The target is a DUF2635 domain-containing protein from Methylococcaceae, and the binder under review is an antibody Fv, made of one heavy and one light variable domain. All structures here are modelled, and every judgement of binding is a prediction from interface quality, with no experiment behind it.

Target: MDKLFLKPAINPATNAPYLIRMPENSHQHLPADGTVVPNNRYWREHLKDGSVEVVEPAKAPAKPKAEPVKQEQ

Starting binder, heavy then light: VH: QVQLVQSGAEVKKPGSSVKVSCKASGGTIYTRSIGWVRQAPGQGLEWVGSVFLVLRETNYARKFQGRVTITADKSSNIAYMELTSLRFEDTAVYYCAREVHVPSGRPRGRPRRWLDVWGQGTTVTVSS VL: QSALTQPPSASGSPGQSVTISCTGTYNDVDFFDGASWYQQHAGKVPKLMIFEVNKRNSGVPDRFSGSKSGNTASLTVSGLQAEDEADYYCSSFDSSLDEYVFGGGTKLTVL

Co-folded model of the target and the binder:
Amino acid sequence: MDKLFLKPAINPATNAPYLIRMPENSHQHLPADGTVVPNNRYWREHLKDGSVEVVEPAKAPAKPKAEPVKQEQ
Amino acid sequence: QVQLVQSGAEVKKPGSSVKVSCKASGGTIYTRSIGWVRQAPGQGLEWVGSVFLVLRETNYARKFQGRVTITADKSSNIAYMELTSLRFEDTAVYYCAREVHVPSGRPRGRPRRWLDVWGQGTTVTVSS
Amino acid sequence: QSALTQPPSASGSPGQSVTISCTGTYNDVDFFDGASWYQQHAGKVPKLMIFEVNKRNSGVPDRFSGSKSGNTASLTVSGLQAEDEADYYCSSFDSSLDEYVFGGGTKLTVL
Repeated sequence: MDKLFLKPAINPATNAPYLIRMPENSHQHLPADGTVVPNNRYWREHLKDGSVEVVEPAKAPAKPKAEPVKQEQ
Repeated sequence: QVQLVQSGAEVKKPGSSVKVSCKASGGTIYTRSIGWVRQAPGQGLEWVGSVFLVLRETNYARKFQGRVTITADKSSNIAYMELTSLRFEDTAVYYCAREVHVPSGRPRGRPRRWLDVWGQGTTVTVSS
Repeated sequence: QSALTQPPSASGSPGQSVTISCTGTYNDVDFFDGASWYQQHAGKVPKLMIFEVNKRNSGVPDRFSGSKSGNTASLTVSGLQAEDEADYYCSSFDSSLDEYVFGGGTKLTVL
């Protein structure tokens, strides 16, 4: 089963994270720091509409070749 | 700030192909949709298509389906647009631009999209 | 199919206000909720000015504002300045066709 590590995007109009219910646990929203979710249609639709983003693996001592940079420069 | 820098001008013959590159700096293209828009001399803006790399999805305007291929490479942070079977009317400036997607504020509403960061453009001239 | 109609030109004197319309024939009542406006000076790249009808992009002066009513989106430029002379394009994404639609553009002249 394909997995993604997703977190809510920040709404540029409000500067607050989108609130996104999790079908895997309907009493919870996607945590602000993100969690592992299945790569299914529900989560892909949230990627397409911009309400979530993929969290790359934590920056490790081993050098990543390219970072998904979020306006760092 | 994300910046998009495109490859240089191209002069091509009818029936040939062109491949334009768009390198991003200051941000990744992996989790962002990159769109392509063209503008013929003295004309308006026309969308060509987009790639959303993490989803491995491409979307092409119907006018260009069958002639355009839009790709991207995560490791180099470069998106590409290739247009084949070039015609004189394909003479234009071709822009890449980063797409922003936001959800509708309504249940079952349609997502909103716009182009927030633009490359400098690549002039493609189709001439015999 | 989908087309967005803008007047080909508009003009005003410095300090005045000008409104540019953008009209389309869509059954989807939400189509214009995604309306955006791009400014393009002669020989330059387009620049996003307004998104989601009325939200200003970073660095865009308050004198640029947007609105919608029915099947029309509007861009208003108040307090006109010489540097506002440019082409202006409206746009939205048509989710039923999966295509961006651009208006034909309006050449704004500051007299």

Residues are numbered sequentially along each chain, not by an antibody scheme. The site on the target centers on a short helical stretch, Arg44 to Asp49, with Gly50 and Ser51 just after it. Strand residues Leu4, Glu53 and Val54 lie alongside, and loop residues Pro12, Ala13, Tyr18 and Glu56 complete it. It is a mixed surface: greasy at Leu47, basic at Arg44 and Lys48, acidic at Asp49 and Glu53.

In the starting model the heavy chain does the work. In CDR-H2, Phe52 rests on target Leu47, Leu55 covers Arg44, Leu47 and Lys48, and Glu57 forms a salt bridge with Lys48. In CDR-H3, His101 hydrogen-bonds to the backbone of Lys48, Val102 pairs backbone to backbone with Asp49, Pro103 sits against Tyr18, Asp49 and Ser51, and Pro111 touches Asp49. Thr31 of CDR-H1 leans on Val54.

The first mutant carries heavy Thr31 to Ser, heavy His101 to Tyr and light Asp28 to Glu. Thr31 and His101 make the contacts just described; light Asp28, in CDR-L1, has no steady contact with the target. If these mutations are made, binding to the target is predicted to be comparable, so the starting design stays the current lead. The model does not settle on a placement for the new side chains, and the contacts do not explain why so little changes.

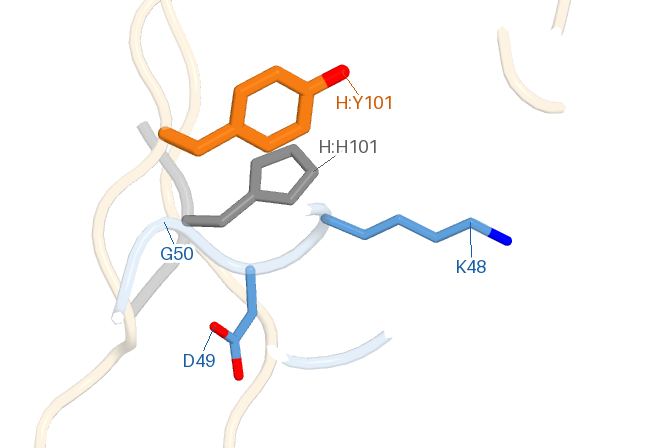
Heavy His101 to Tyr beside target Lys48, Asp49 and Gly50, with the old side chain gray, the new one orange and the target's residues blue. Here and below, any dashes link polar atoms that lie close in one sampled model; some don't hold up in repeat predictions, and the text doesn't count them.

The next mutant changes heavy Thr28 to Ser and heavy Arg32 to Lys, both in CDR-H1, and light Asp94 to Ala in CDR-L3. None of the three old residues holds the target steadily. Annotation for the binder: this trio is predicted to make it bind the target better, and all three mutations carry forward. The binder shifts on the target; Ser28 now grazes Glu56 and Lys32 grazes Glu53, while Ala94 still touches nothing. Lys32 is positive and Glu53 negative, so that approach probably helps, but the three mutations are not separated.

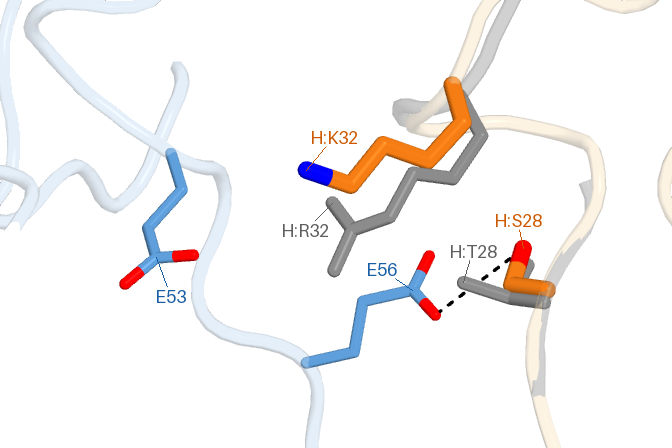
Heavy Thr28 to Ser and Arg32 to Lys near target Glu53 and Glu56, with the old binder laid onto the new pose.

Now four heavy-chain mutations come together: Tyr30 to Phe, Arg56 to Lys, Pro103 to Thr and Pro111 to Ala. In the current lead Tyr30 brushes target Leu4 and Glu56, Arg56 has no steady contact, Pro103 lies against Tyr18, Asp49, Gly50 and Ser51, and Pro111 touches Asp49. Together they are predicted to leave the hold of the binder on the target, versus the current lead, much looser, and none is kept. No reliable placement emerges for any of the new residues. Losing the nonpolar surface of two prolines may matter, though this mutant cannot say which change does the harm.

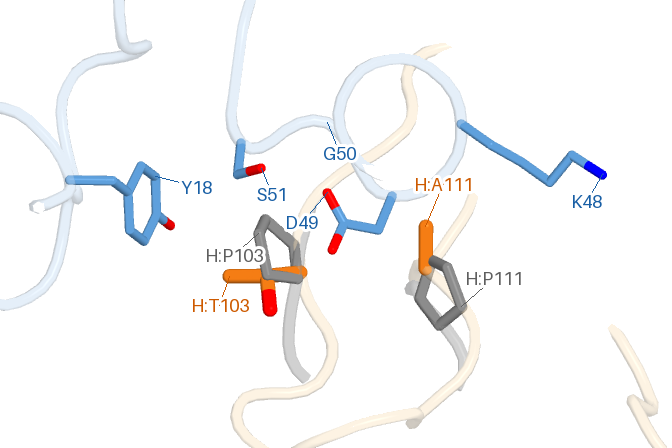
Heavy Pro103 to Thr and Pro111 to Ala by target Tyr18, Lys48, Asp49, Gly50 and Ser51, with the variant laid onto the earlier design's pose.

Another heavy-chain set follows: Tyr30 to Phe again, with Val102 to Phe, Pro103 to Val and Pro111 to Leu. Val102 lightly meets target Tyr18 and Asp49; the other three hold the contacts given above. This variant is predicted to be strongly affinity-lowering, and the current lead stands. The modelled pose is again uncertain at all four positions. The replacements are all nonpolar, so lost greasiness is not the likely cause; a poorer fit of larger or differently shaped side chains is a better guess.

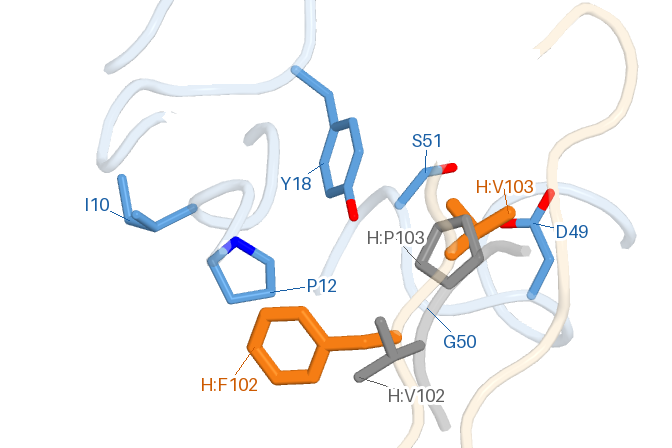
Heavy Val102 to Phe and Pro103 to Val near target Ile10, Pro12, Tyr18, Asp49, Gly50 and Ser51.

Attention moves to CDR-H2, with heavy Phe52 to Met and heavy Glu57 to Ala. Phe52 makes light contact with target Leu47 and Lys48, and Glu57 holds its salt bridge with Lys48. If both mutations are made, binding to the target is likely to be poorer by this prediction, and neither is adopted. Neither new side chain has a dependable position in the model. Ala has no charge to offer Lys48, which probably contributes, but the Met may share the blame.

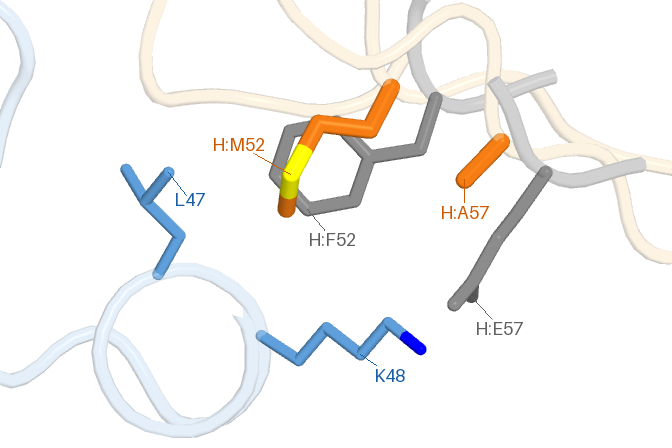
Heavy Phe52 to Met and Glu57 to Ala beside target Leu47 and Lys48.

The next mutant works away from the contact surface: heavy Leu53 to Ala in CDR-H2, heavy Leu115 to Phe in CDR-H3, and light Val29 to Asp and Phe31 to Leu in CDR-L1. None of the old residues steadily touches the target. Annotation for the binder: the four together are predicted to make it bind the target better, and all four join the current lead. None of the new residues touches the target steadily either, so the direct contacts leave the gain unexplained.

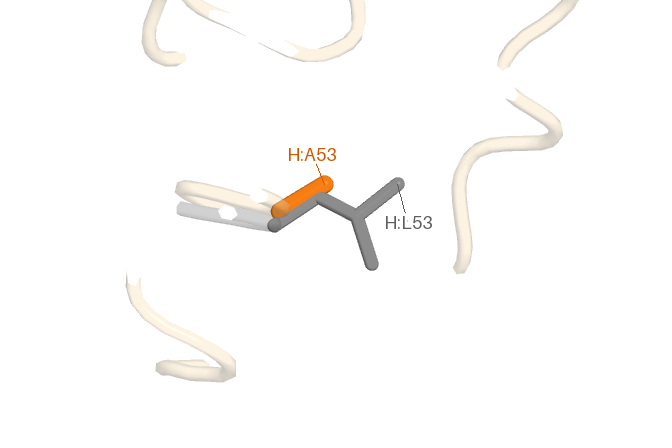
Heavy Leu53 to Ala, where no target residue is close enough to be drawn.

Three heavy-chain contacts change at once in this mutant: Lys32 to Tyr, Leu55 to Glu and Pro103 to Thr. In the current lead Lys32 forms a salt bridge with target Glu53, Leu55 covers Arg44, Leu47 and Lys48, and Pro103 keeps its place against Tyr18, Asp49, Gly50 and Ser51. The set is predicted to leave the binder's hold on the target, versus the current lead, far looser, so it is dropped. The new side chains have no trustworthy placement. Tyr cannot replace the positive charge of Lys, and Glu gives up the greasy cover over Leu47; either could hurt, as could the change at Pro103.

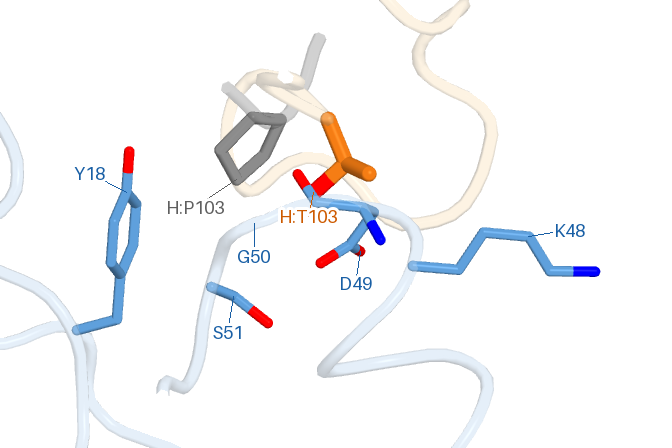
Heavy Pro103 to Thr by target Tyr18, Lys48, Asp49, Gly50 and Ser51, with the variant laid onto the earlier design's pose.

Heavy Pro103 to Thr is now made alone, which isolates the position. The proline still touches target Tyr18, Asp49, Gly50 and Ser51. The variant is annotated as strongly affinity-lowering, again a prediction, and Pro103 stays. The model cannot place Thr103 with confidence. Thr is more polar than Pro and has a different shape, so it probably makes a poorer partner for this patch. This one mutation is enough to account for a large predicted loss in the earlier sets that contain it.

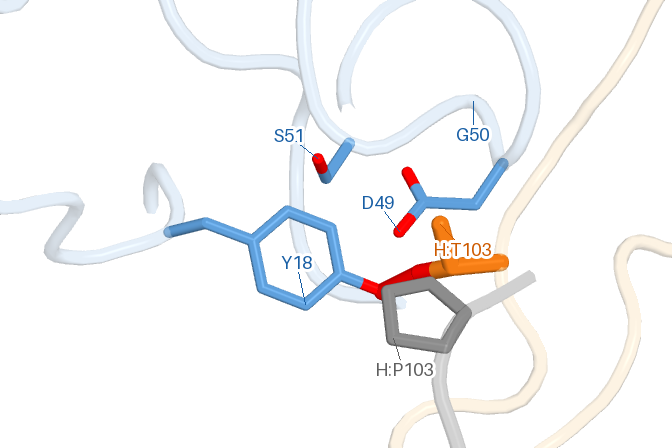
Heavy Pro103 to Thr near target Tyr18, Asp49, Gly50 and Ser51.

The same position is tried with a small nonpolar residue, heavy Pro103 to Ala, against the same four target residues. If this mutation is made, binding to the target is predicted to be much poorer, and the current lead is unchanged. Ala103 has no settled placement. Ala is nonpolar but smaller than Pro, so being nonpolar does not seem to suffice; the proline's own bulk and shape appear to count.

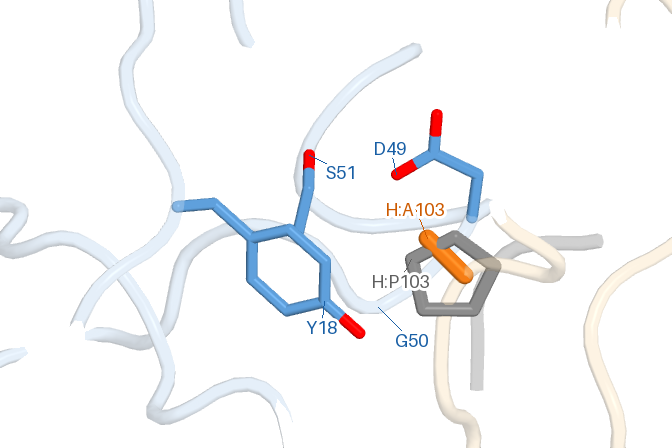
Heavy Pro103 to Ala near target Tyr18, Asp49, Gly50 and Ser51.

Back in CDR-H2, heavy Leu55 becomes Phe and heavy Glu57 becomes Asp. Leu55 covers target Arg44, Leu47 and Lys48, and Glu57 pairs with Lys48. Annotation for the binder: this pair is predicted to make it bind the target far worse, and neither mutation is taken up. Both new residues lack a firm modelled position. Phe is bulkier than Leu, and Asp keeps the negative charge on a shorter side chain, so crowding or lost reach may be involved; the pair does not tell them apart.

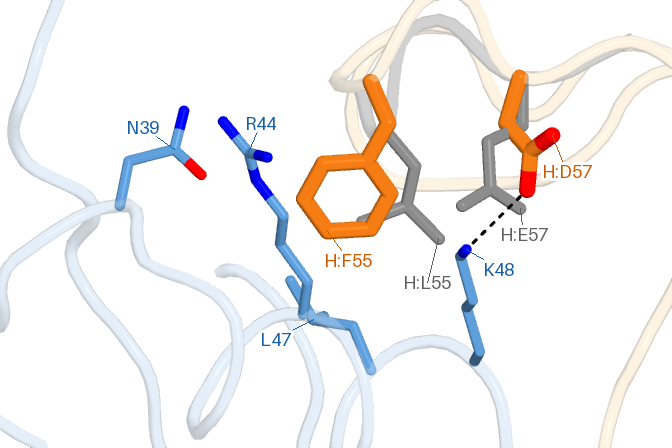
Heavy Leu55 to Phe and Glu57 to Asp around target Asn39, Arg44, Leu47 and Lys48.

Next, heavy Phe52 to Val joins heavy Glu57 to Trp. Phe52 now rests squarely on target Leu47, and Glu57 still has its salt bridge with Lys48. The two are predicted to leave the hold of the binder on the target much looser than in the current lead, which therefore remains. The model is unsure of both replacements. Val offers less surface than Phe, and Trp brings bulk without the negative charge; both plausibly count against the pair.

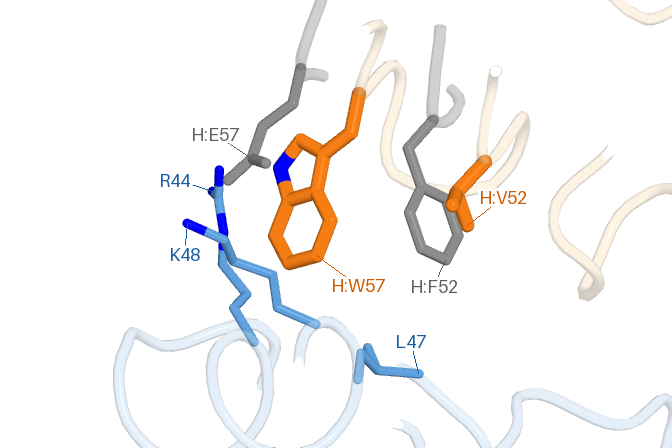
Heavy Phe52 to Val and Glu57 to Trp near target Arg44, Leu47 and Lys48.

A further heavy-chain set combines Leu55 to Phe, Val102 to Ile and Pro103 to Ala. Leu55 and Pro103 hold their usual contacts, and Val102 lightly meets target Tyr18 and Asp49. The variant is predicted to be markedly affinity-lowering, and nothing is carried over. None of the three new side chains is placed reliably. Pro103 to Ala already brings a large predicted loss by itself, so this result says little about Phe55 or Ile102.

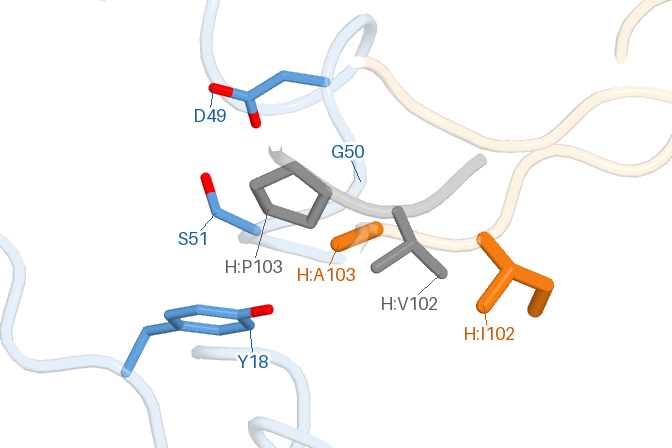
Heavy Val102 to Ile and Pro103 to Ala near target Tyr18, Asp49, Gly50 and Ser51.

Three heavy-chain positions take polar side chains in the next mutant: Ser28 to Asn, Phe52 to Ser and Val54 to Thr. Ser28 grazes target Glu56, Phe52 sits on Leu47, and Val54 lightly meets Leu4 and Leu47. If these mutations are made, binding to the target is expected to be far poorer, so the current lead holds. No clear placement is found for the new residues. Ser and Thr are more polar than Phe and Val and probably suit the leucines less well, though the set leaves the blame shared.

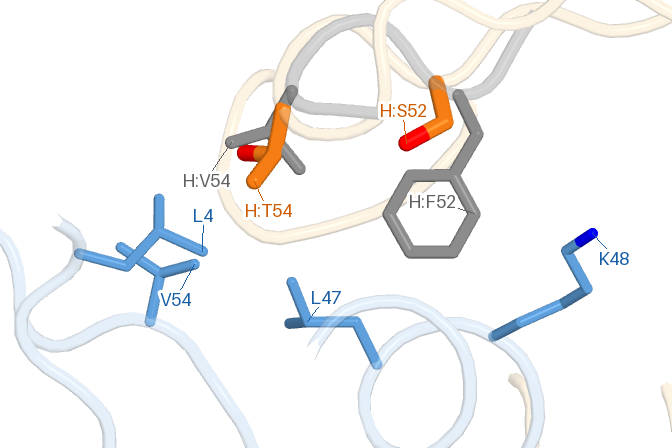
Heavy Phe52 to Ser and Val54 to Thr near target Leu4, Leu47, Lys48 and Val54.

Heavy His101 to Arg is made alone. The His side chain hydrogen-bonds to the backbone of target Lys48. Annotation for the binder: this mutation is predicted to make it bind the target better, and Arg101 enters the current lead. The Arg side chain keeps the hydrogen bond to the Lys48 backbone, while the pose shifts and Phe52 eases off Leu47. Arg is longer than His and more reliably charged, which may let it hold that bond more steadily.

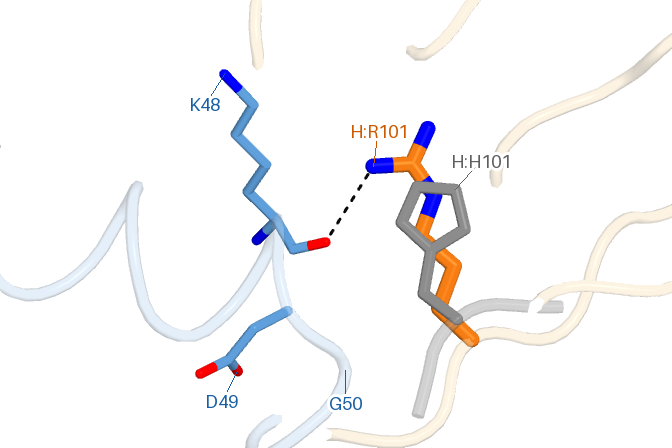
Heavy His101 to Arg beside target Lys48, Asp49 and Gly50.

The next mutant joins heavy Phe52 to Met, Pro103 to Val and Pro111 to Arg. Phe52 has only slight contact with target Leu47 here, Pro103 keeps Tyr18, Asp49, Gly50 and Ser51, and Pro111 touches Asp49. The set is predicted to leave the binder's hold, versus the current lead, far looser, and it is set aside. The new residues have no dependable modelled positions. Replacing Pro103 is a likely contributor, given its single mutants, but the parts of this set are not separated.

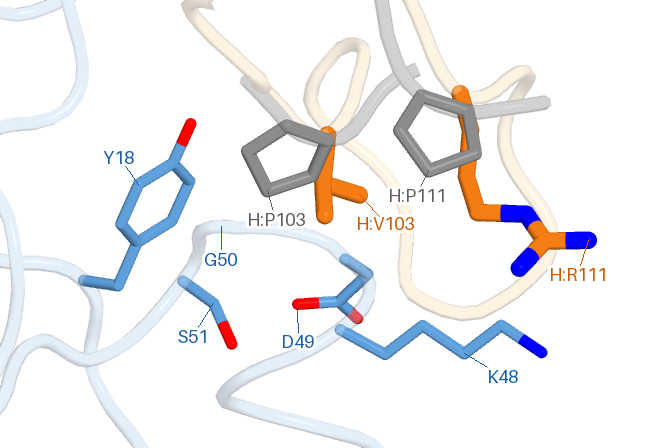
Heavy Pro103 to Val and Pro111 to Arg near target Tyr18, Lys48, Asp49, Gly50 and Ser51.

Heavy Ile29 to Val, in CDR-H1, is paired with heavy Pro111 to Lys. Ile29 has no steady contact, and Pro111 touches target Asp49. The variant is annotated as affinity-enhancing, a prediction like the rest, and both mutations carry forward. Neither Val29 nor Lys111 holds the target steadily. The pose shifts, Pro103 loses Gly50, and light Phe51 comes to rest on Pro12. That new nonpolar contact may help, but neither mutation can claim the gain alone.

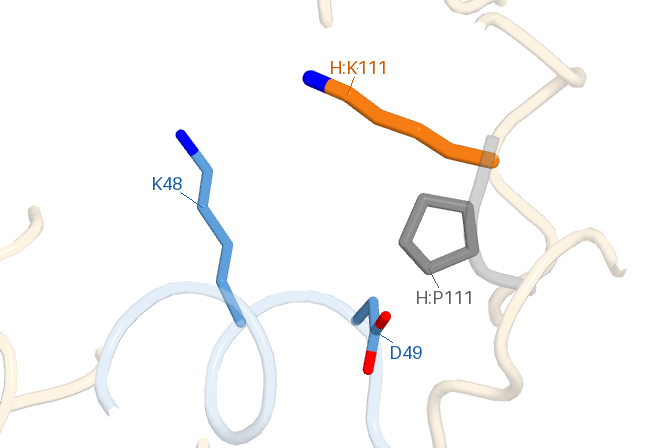
Heavy Pro111 to Lys near target Lys48 and Asp49.

On the light chain, Asn54 to Ser changes a CDR-L2 residue with no steady target contact. If this mutation is made, binding to the target is predicted to be comparable, and the current lead keeps Asn54. Ser54 does not hold the target either, although the pose shifts. Swapping one small polar residue for another away from the contacts plausibly matters little.

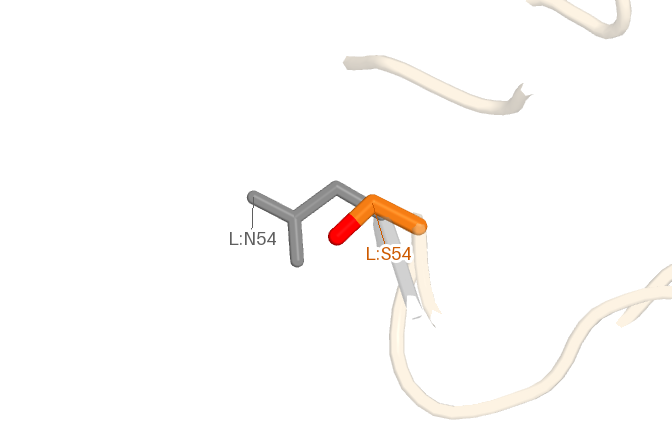
Light Asn54 to Ser, where no target residue is close enough to be drawn.

Heavy Arg113 to Lys, in CDR-H3, is also made alone. Arg113 lightly touches target Lys48. Annotation for the binder: this mutation is predicted to make it bind the target worse, so Arg113 stays. Lys113 has no steady contact, and the pose shifts. Both residues are positive, so charge alone does not explain the loss; the larger Arg side chain may simply keep a touch that Lys gives up.

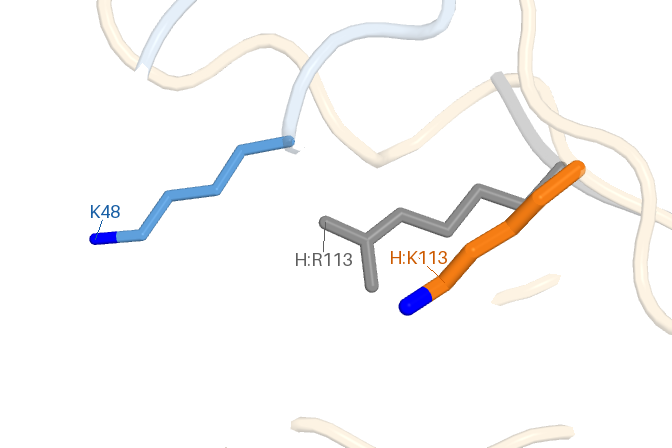
Heavy Arg113 to Lys beside target Lys48.

The best design overall is therefore the one reached with heavy Val29 and Lys111, and it is predicted to bind far better than the start, with moderate confidence in its interface. It also carries heavy Ser28, Lys32, Ala53, Arg101 and Phe115, and light Asp29, Leu31 and Ala94.

Final binder, heavy then light: VH: QVQLVQSGAEVKKPGSSVKVSCKASGGSVYTKSIGWVRQAPGQGLEWVGSVFAVLRETNYARKFQGRVTITADKSSNIAYMELTSLRFEDTAVYYCAREVRVPSGRPRGRKRRWFDVWGQGTTVTVSS VL: QSALTQPPSASGSPGQSVTISCTGTYNDDDLFDGASWYQQHAGKVPKLMIFEVNKRNSGVPDRFSGSKSGNTASLTVSGLQAEDEADYYCSSFASSLDEYVFGGGTKLTVL

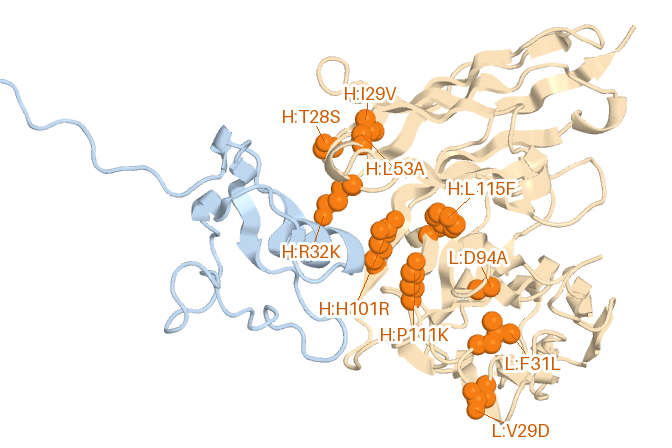
The whole final complex, target pale blue and binder pale orange, with the side chains that differ from the start as orange spheres.

What the predictions favor is a heavy chain that covers the Arg44 to Ser51 stretch, with modest help from the light chain. The firmest lesson is Pro103, against target Tyr18, Asp49 and Ser51: Ala and Thr each bring a large predicted loss alone, and Val appears only in losing sets. Keep the proline. At 101, Arg is favored for its side-chain hydrogen bond to the Lys48 backbone; Tyr there, tested only in company, comes out level with His. Arg113 is worth keeping over Lys.

Other advice is less certain. Phe52 and Leu55 give nonpolar cover around Leu47, and every set that replaces either is predicted to lose, but neither is tested alone. A positive Lys32 suits target Glu53, again without an isolated test. Glu57 should be changed with caution: Ala, Asp and Trp all sit in losing pairs, yet its salt bridge with Lys48 is not among the final model's main contacts. Pro111 seems replaceable, since Lys there belongs to a winning pair. Near Pro12, heavy Val102 and light Phe51 offer fitting nonpolar contact, while light Lys55 reaches Ala13.

Above all, avoid disturbing Pro103, and be wary of polar or charged residues over Leu47. The gains from mutations that never touch the target are best treated as open questions.